Heavy and Light Chain Swaps Against a Bacterial Acyltransferase Domain

Our target is the non-repeat region domain-containing protein of UDP-3-O-[3-hydroxymyristoyl] glucosamine N-acyltransferase, from a Chitinophagaceae bacterium.

Target sequence: MKFDKPVPLTEIAALINAELIGNTTAMATGLNEIHKVEHGDLVFVDHPKYYDTCIRSAASFIIINKQTDFPEEKALLITPDPFEAYQTLVRHFRPFMPSMKMISETSSAGEGMPRANE

Starting antibody, heavy and light variable domains, each numbered sequentially from its own first residue: VH: QVQLKESGPGLVAPSQSLSITCTVSGFSLTSYNVNWIRQPPGKGLEWLGMIYRSGDTDYNSALKSRLSITKDNSKSQVFLKMNSLQTDDTARYYCARELGEDGDGGISAYWGQGTLVTVSA VL: DIQMTQTTSSLSASLGDRVTISCRASHDVRFYLNWYQQKPDGTLKLLIYYSDVLDSGVPSRFSGSGSGTDYSLTISNLEQEDVATYFCQQTVGDTDTFGGGTKLEIK

A model of the two together, with the target as the first chain:
Amino acid sequence: MKFDKPVPLTEIAALINAELIGNTTAMATGLNEIHKVEHGDLVFVDHPKYYDTCIRSAASFIIINKQTDFPEEKALLITPDPFEAYQTLVRHFRPFMPSMKMISETSSAGEGMPRANE
Amino acid sequence: QVQLKESGPGLVAPSQSLSITCTVSGFSLTSYNVNWIRQPPGKGLEWLGMIYRSGDTDYNSALKSRLSITKDNSKSQVFLKMNSLQTDDTARYYCARELGEDGDGGISAYWGQGTLVTVSA
Amino acid sequence: DIQMTQTTSSLSASLGDRVTISCRASHDVRFYLNWYQQKPDGTLKLLIYYSDVLDSGVPSRFSGSGSGTDYSLTISNLEQEDVATYFCQQTVGDTDTFGGGTKLEIK
Repeated sequence: MKFDKPVPLTEIAALINAELIGNTTAMATGLNEIHKVEHGDLVFVDHPKYYDTCIRSAASFIIINKQTDFPEEKALLITPDPFEAYQTLVRHFRPFMPSMKMISETSSAGEGMPRANE
Repeated sequence: QVQLKESGPGLVAPSQSLSITCTVSGFSLTSYNVNWIRQPPGKGLEWLGMIYRSGDTDYNSALKSRLSITKDNSKSQVFLKMNSLQTDDTARYYCARELGEDGDGGISAYWGQGTLVTVSA
Repeated sequence: DIQMTQTTSSLSASLGDRVTISCRASHDVRFYLNWYQQKPDGTLKLLIYYSDVLDSGVPSRFSGSGSGTDYSLTISNLEQEDVATYFCQQTVGDTDTFGGGTKLEIK
């Protein structure tokens, strides 16, 4: 997913209670799973068998459960449960309420449903 | 050209140890992880474990007490040892190289042809 | 350990058909799901990794899909060379596990 605006890594680290190391002044532009990542994305990894894959990926920032070597232009967000942290970020940044413009463009305008479309 | 070839004992008695050698070519064991998988006759695939390019290992939790995976990078060989064999350890044993350098988490892209091991009195 | 289930153990189809092979995990495997082809001679080949990425040299008539616990392999325009057994594999857990396999035959 892409963020509406770039988000400071310090804000992301606070949301997930992670230790932030590396390029700590950077801004994240989205988050994705390993097979869809692009530059500016956060990715998560929680098993050593995928550490190198995630660190060598296009992702700029890695939510990880253990400190490891990484390129100086990237950053680690260290937390005990990277998957739960990733899901927390997905819920936090995924808008739920559609705009009135989106409602008038959809066939469900009369129901006012609280669920967002991403 | 990437190749892997397993060489094992063929027939082994119960309670003995199994030793299988995987000889590789076309890539370096210092760059790629190698997995071991077995298949009992007429049955599905069972992952046994892996050795990382670093020499670290992961094992199937059910078999961990009986397994040892080692390698010799200079000889391009990976070794599987399994202790306390029983008849249900009869299977075709495969080694496989992971897809890319530095770990693809058990994605076995290049397979050997496998070696049949029969455990019988 | 995460259990992988391929409910269909055997499938028969005609040349040119579209077939779908299902794989279900006991736990969310987060796209860490691979598909392998085993030919009748026992030869194993990687088809798909990360649920939907085709390995190099795999024909485009193969595709993968799914998320969470439910995944599928689709073969369009079935050819005689596709006679094989197909296995899914999860690699998210500490122990990798395979589905029981789906044997595909041409009738």

Everything I say here about structure or binding is inferred by computation; none of it has been observed in an experiment.

1. The first variant changes the starting antibody, our first parent, by heavy D102L. What follows for binding is a predicted impairment. D102 sits in CDR-H3, where it lies against the target's D52 and R56 and forms a salt bridge with R56. With L102 in its place, the model finds no placement we can trust. A likely reason is that leucine offers the positively charged R56 neither charge nor polarity. The parent stays as it was.

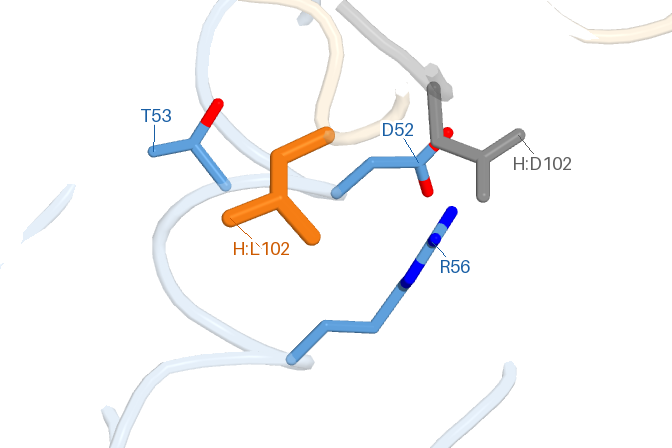
Heavy D102L beside target residues D52, T53 and R56, with the old side chain in gray, the new one in orange and the target in blue. Dashes in these pictures mark polar contacts in a single prediction; the discussion ignores those that don't recur across predictions.

2. Next come two swaps together, heavy D104E and light D96N. Modeling suggests that, upon this pair, the binder loses affinity for the target. In the parent, heavy D104 in CDR-H3 only grazes the target's K49, Y50 and T53, while light D96 in CDR-L3 holds K49 through a salt bridge. Neither new residue gets a dependable position. Asparagine has no charge to offer K49, which may contribute, but the two swaps arrive together and we can't divide the blame. The parent is unchanged.

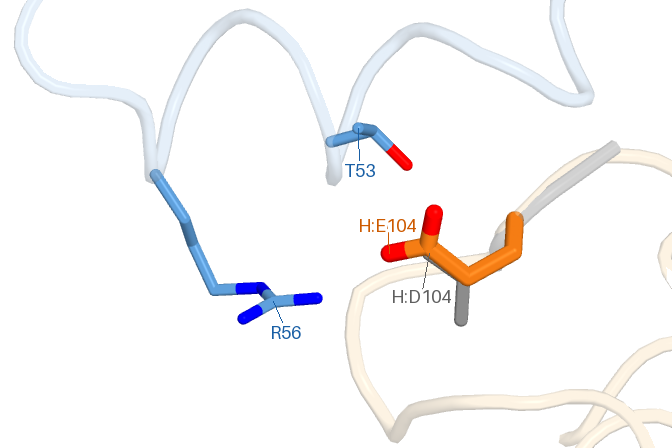
Heavy D104E, laid onto the earlier design's pose, near target residues T53 and R56.

3. Now heavy Y52W with light G93T. Under this pair, predicted affinity for the target goes down. Both positions face the target's K49: Y52, in CDR-H2, rests its ring against it, and G93, in CDR-L3, reaches it with a backbone hydrogen bond. In the variant, the modelled positions of W52 and T93 are both too uncertain to read. So the contacts don't tell us which swap hurts, or why. We keep the same parent.

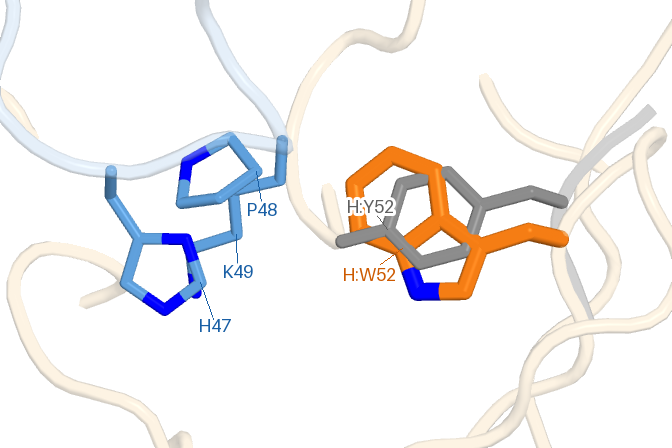
Heavy Y52W near target residues H47, P48 and K49.

4. The parent is changed by light F31I and light G93T. What follows for binding is a predicted enhancement. I31, in CDR-L1, keeps the contacts F31 had with the target's E33 and H35. T93 keeps the backbone hydrogen bond to K49, plausibly because that bond doesn't depend on the side chain. Elsewhere, light V53 comes to rest on H35, while light Y32 lets go of I34. The gain belongs to the pair, not to either swap alone. Both are carried forward, and this variant becomes the parent.

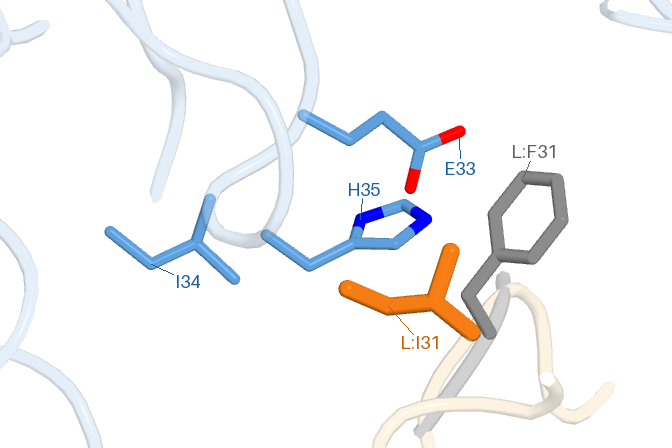
Light F31I with target residues E33, I34 and H35.

5. A single swap now, light D52E, in CDR-L2. Modeling suggests that, upon this change, the binder retains its affinity for the target, about level with the parent. D52 makes only slight contact with the target's H35 and K36. E52 hydrogen-bonds to H35, lies against it, and forms a salt bridge with K36. The extra length of glutamate probably helps it reach. Yet the whole pose shifts, and the contacts don't explain why the richer local picture brings no overall gain. The swap is not carried forward.

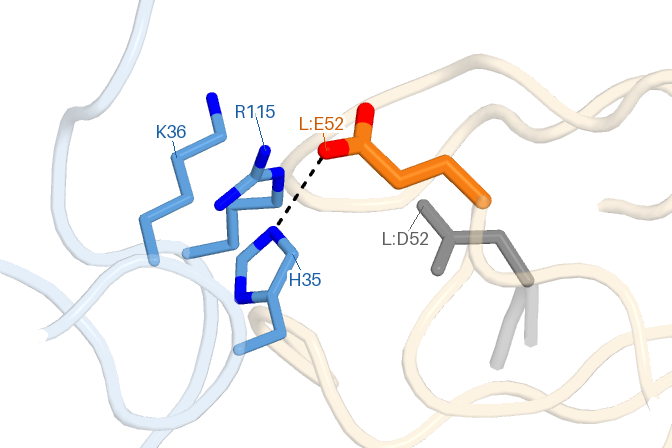
Light D52E near target residues H35, K36 and R115.

6. Heavy Y52W returns, this time with light D28L. Under the two together, predicted affinity for the target goes down. W52 sits against the target's K49 just as Y52 does. In CDR-L1, both D28 and its replacement L28 make only passing contact with F83. The pose shifts, but the listed contacts at the two swapped positions hardly differ, so they don't account for the loss. The parent stands.

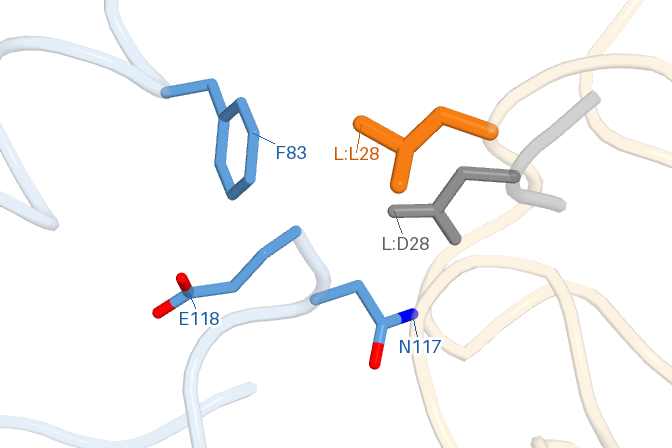
Light D28L near target residues F83, N117 and E118.

7. The parent is changed by heavy D104E and light R30Y. What follows for binding is a large predicted impairment. Light R30, in CDR-L1, does two jobs: it lies along the target's F44 and F83, and it forms a salt bridge with D46. D104, in CDR-H3, only brushes Y50 and T53. The model can't place either replacement with confidence. Tyrosine could still meet the aromatic residues, but it carries no positive charge for D46, and that may matter. The pair is dropped.

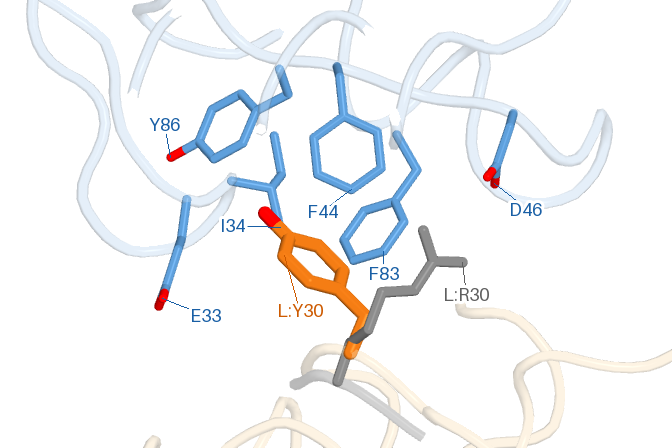
Light R30Y among target residues E33, I34, F44, D46, F83 and Y86.

8. Here CDR-L1 takes three neighboring swaps: light R30F, light I31V and light Y32S. Modeling suggests that, upon this set, the binder loses a great deal of affinity for the target. In the parent, R30 serves F44, F83 and D46 as before, I31 rests on E33 and H35, and Y32 lies against the target's Y50. None of the three new residues has a reliable modelled position. Phenylalanine, too, lacks the charge that pairs with D46, a possible factor, though the set can't be pulled apart. The parent stays.

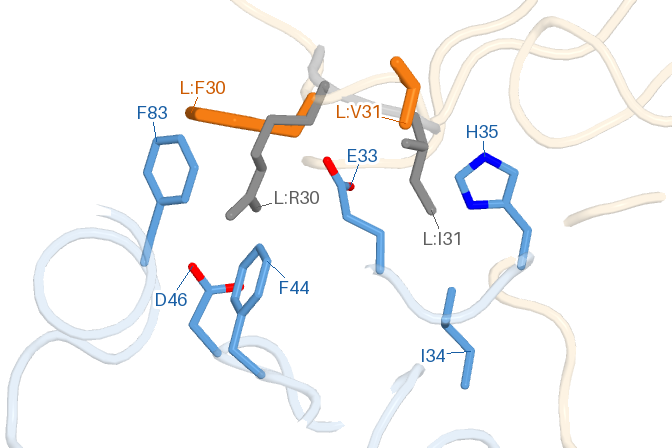
Light R30F and I31V, laid onto the earlier design's pose, with target residues E33, I34, H35, F44, D46 and F83.

9. Three more swaps, now across both chains: heavy Y52N, heavy G105N and light Y32D. Under this combination, predicted affinity for the target drops sharply. Heavy Y52 was resting on the target's K49, light Y32 on its Y50, and heavy G105, in CDR-H3, was lightly touching both of those residues. The model gives no trustworthy position for any replacement. Two aromatic rings are exchanged for smaller polar or charged groups, which plausibly costs contact surface. Nothing here isolates one swap, and nothing is carried forward.

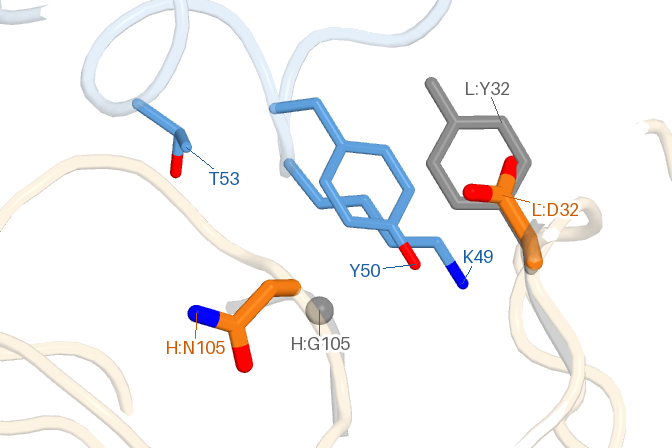
Light Y32D and heavy G105N, laid onto the earlier design's pose, near target residues K49, Y50 and T53.

10. The parent is changed by light R30Y and light Y32W. What follows for binding is, again, a large predicted impairment. R30 gives up its place against F44 and F83 and its salt bridge with D46; Y32 gives up its contact with the target's Y50. Neither new side chain settles convincingly in the model. The missing positive charge opposite D46 remains a reasonable suspect, but R30 has never been changed on its own. We return to the parent.

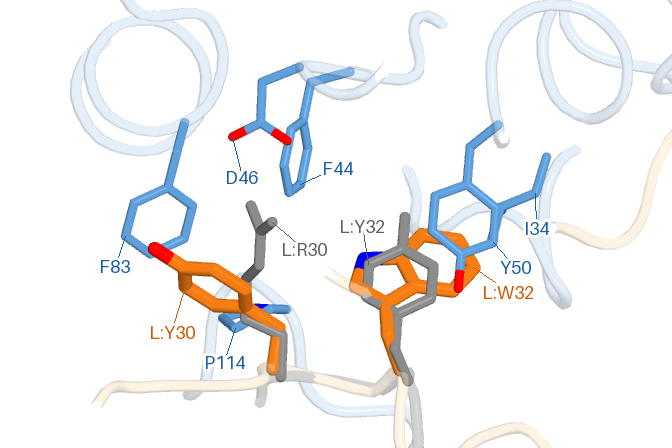
Light R30Y and Y32W among target residues I34, F44, D46, Y50, F83 and P114.

11. Four swaps at once: heavy D102Y, light D28E, light D52E and light V92G. Modeling suggests that, upon this set, the binder gains affinity for the target. Y102 gives up the salt bridge with R56 and the backbone hydrogen bonds to T53, but still lies against R56. E28 now rests on F83, and E52 again engages H35 and K36. G92, in CDR-L3, touches H47 and K49 as lightly as V92 did. Light R30 adds contact with D46, while I31 leaves H35. Glutamate's negative charge suits K36, though D52E alone was neutral, so the credit stays with the group. All four swaps enter the new parent.

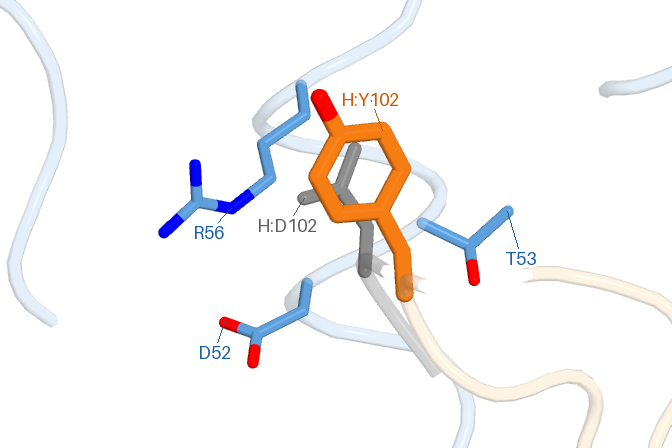
Heavy D102Y near target residues D52, T53 and R56.

12. Now light Y50F and light D94H. Under these two, predicted affinity for the target falls steeply. F50, in CDR-L2, keeps the contacts with the target's I34 and H35 and adds its Y50. In CDR-L3, D94's hydrogen bond to H47 gives way to a backbone hydrogen bond and side-chain contact from H94. Heavy D104 and G105 pick up hydrogen bonds to T53 and K49, but as the pose shifts, light E28 loses F83, R30 loses its packing against D46, and I31 loses E33. That weakening around CDR-L1 may explain the drop. The parent is kept.

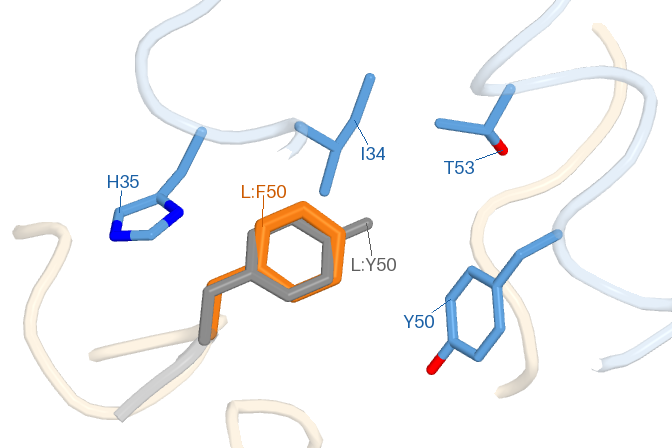
Light Y50F near target residues I34, H35, Y50 and T53.

13. The current parent is changed by heavy Y52W alone. What follows for binding is a predicted enhancement. In this parent, Y52 has only a faint contact with the target's K49; W52 lies firmly against it, and heavy G105 gains a backbone hydrogen bond to the same lysine. Tryptophan's larger aromatic surface probably helps it cover K49. This time the swap stands by itself, so the gain is its own, at least in this parent. W52 is carried forward.

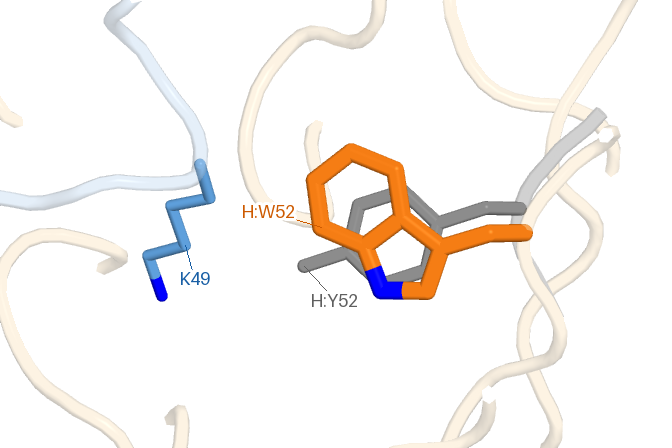
Heavy Y52W beside target residue K49.

14. Another single swap, heavy G106S, in CDR-H3. Modeling suggests that, upon this change, the binder retains its affinity for the target. G106 has no lasting contact, and S106 comes only lightly against K49. The pose shifts: heavy D104 gains a hydrogen bond to T53, and G105 now meets K49 backbone to backbone. These look like modest rearrangements, in keeping with a level result. The parent keeps G106.

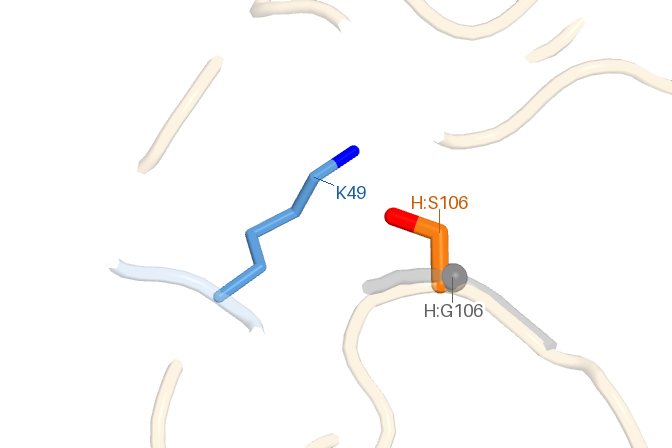
Heavy G106S near target residue K49, with the old binder laid onto the new pose.

15. Heavy G106S comes back with heavy S54D and heavy E98Q. Under the three together, predicted affinity for the target goes up. S106 now hydrogen-bonds to K49, as a polar side chain can. D54, in CDR-H2, and Q98, in CDR-H3, have no steady contact with the target, and nor did the residues they replace. D104 gains a backbone hydrogen bond to T53, and G105 pairs with K49 backbone to backbone. Since G106S alone was neutral, the gain belongs to the combination. All three swaps join the parent.

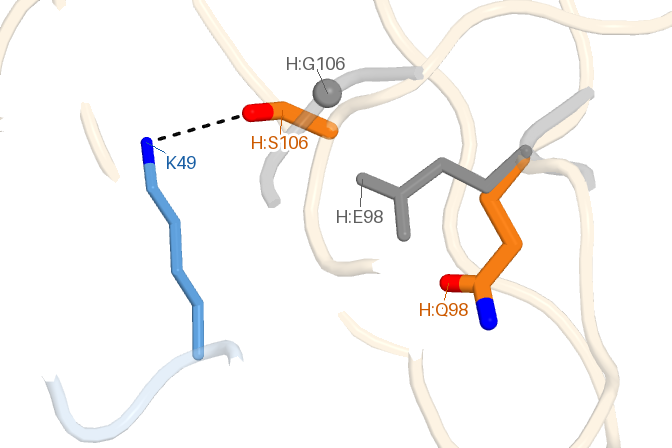
Heavy G106S and E98Q near target residue K49, with the old binder laid onto the new pose.

16. The parent is changed by heavy D104L and light D55Q. What follows for binding is a predicted impairment. L104 still lies against the target's T53, but the backbone hydrogen bond that D104 made there is gone, which may be part of the cost. Light position 55, in CDR-L2, has no steady target contact before or after. The pose shifts as well, and the swaps aren't separated. Neither is kept.

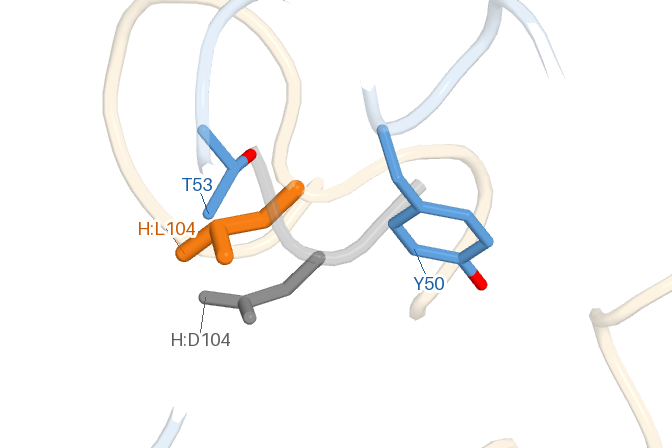
Heavy D104L near target residues Y50 and T53.

17. Finally, heavy D104T with light Y49K. Modeling suggests that, upon this pair, the binder loses much of its affinity for the target. T104 also lacks the backbone hydrogen bond to T53, leaving light touches on K49, Y50 and T53. Light position 49, in the framework, has no steady target contact either way. Heavy Y102 reaches D52, G105 bonds to Y50 and light I31 regains H35, but light R30 loses its packing against D46. The lost T53 bond is again a plausible factor, not a proven one. The parent stands.

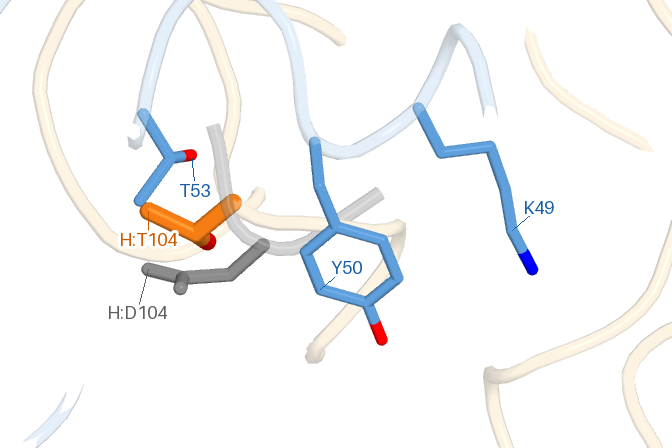
Heavy D104T near target residues K49, Y50 and T53.

The best design overall is therefore the parent set by the variant with heavy S54D, E98Q and G106S. It also carries heavy Y52W and D102Y, and light D28E, F31I, D52E, V92G and G93T. Its predicted binding is far better than the starting antibody's.

Final design: VH: QVQLKESGPGLVAPSQSLSITCTVSGFSLTSYNVNWIRQPPGKGLEWLGMIWRDGDTDYNSALKSRLSITKDNSKSQVFLKMNSLQTDDTARYYCARQLGEYGDGSISAYWGQGTLVTVSA VL: DIQMTQTTSSLSASLGDRVTISCRASHEVRIYLNWYQQKPDGTLKLLIYYSEVLDSGVPSRFSGSGSGTDYSLTISNLEQEDVATYFCQQTGTDTDTFGGGTKLEIK

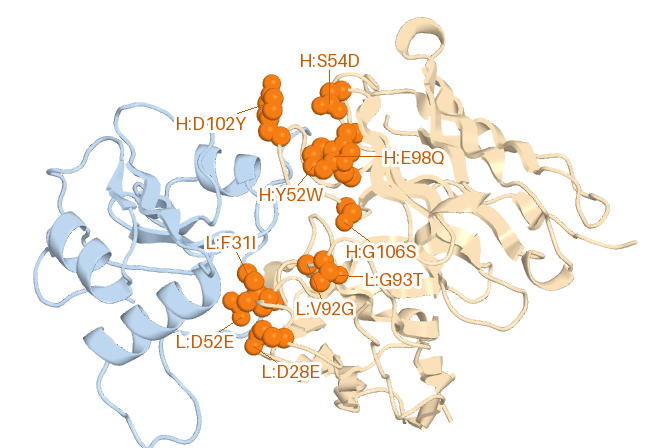
The whole final complex, with the target in pale blue, the binder in pale orange, and the side chains that differ from the start as orange spheres.

So what does this target want from a binder? The predictions favor a close grip on its K49. Heavy position 52 wants a broad aromatic side chain; tryptophan is the one swap that improves the modelled binding by itself, though two earlier pairs containing it did worse. Light D96 supplies a negative charge to the same lysine, and heavy G105 and light T91 and T93 reach it through their backbones. Serine at heavy 106 can add a hydrogen bond, but alone it was neutral.

On the light chain, the predictions favor keeping arginine at position 30, where it meets F44 and F83 and pairs with D46. Every variant that replaced it fared far worse, always alongside other swaps. Tyrosine at light 32 has a similar record. Glutamate at light 52 suits H35 and K36, but brought no gain alone.

In CDR-H3, leucine at heavy 102 is best avoided, while tyrosine is accepted within a winning group. Aspartate at heavy 104 looks worth keeping: glutamate, leucine and threonine all appeared in losing pairs. Heavy R53, never varied, keeps its salt bridge with the target's D52. Above all, the predictions favor matching charge to charge and covering K49 well, and they warn that a swap's value can change with its parent and its companions.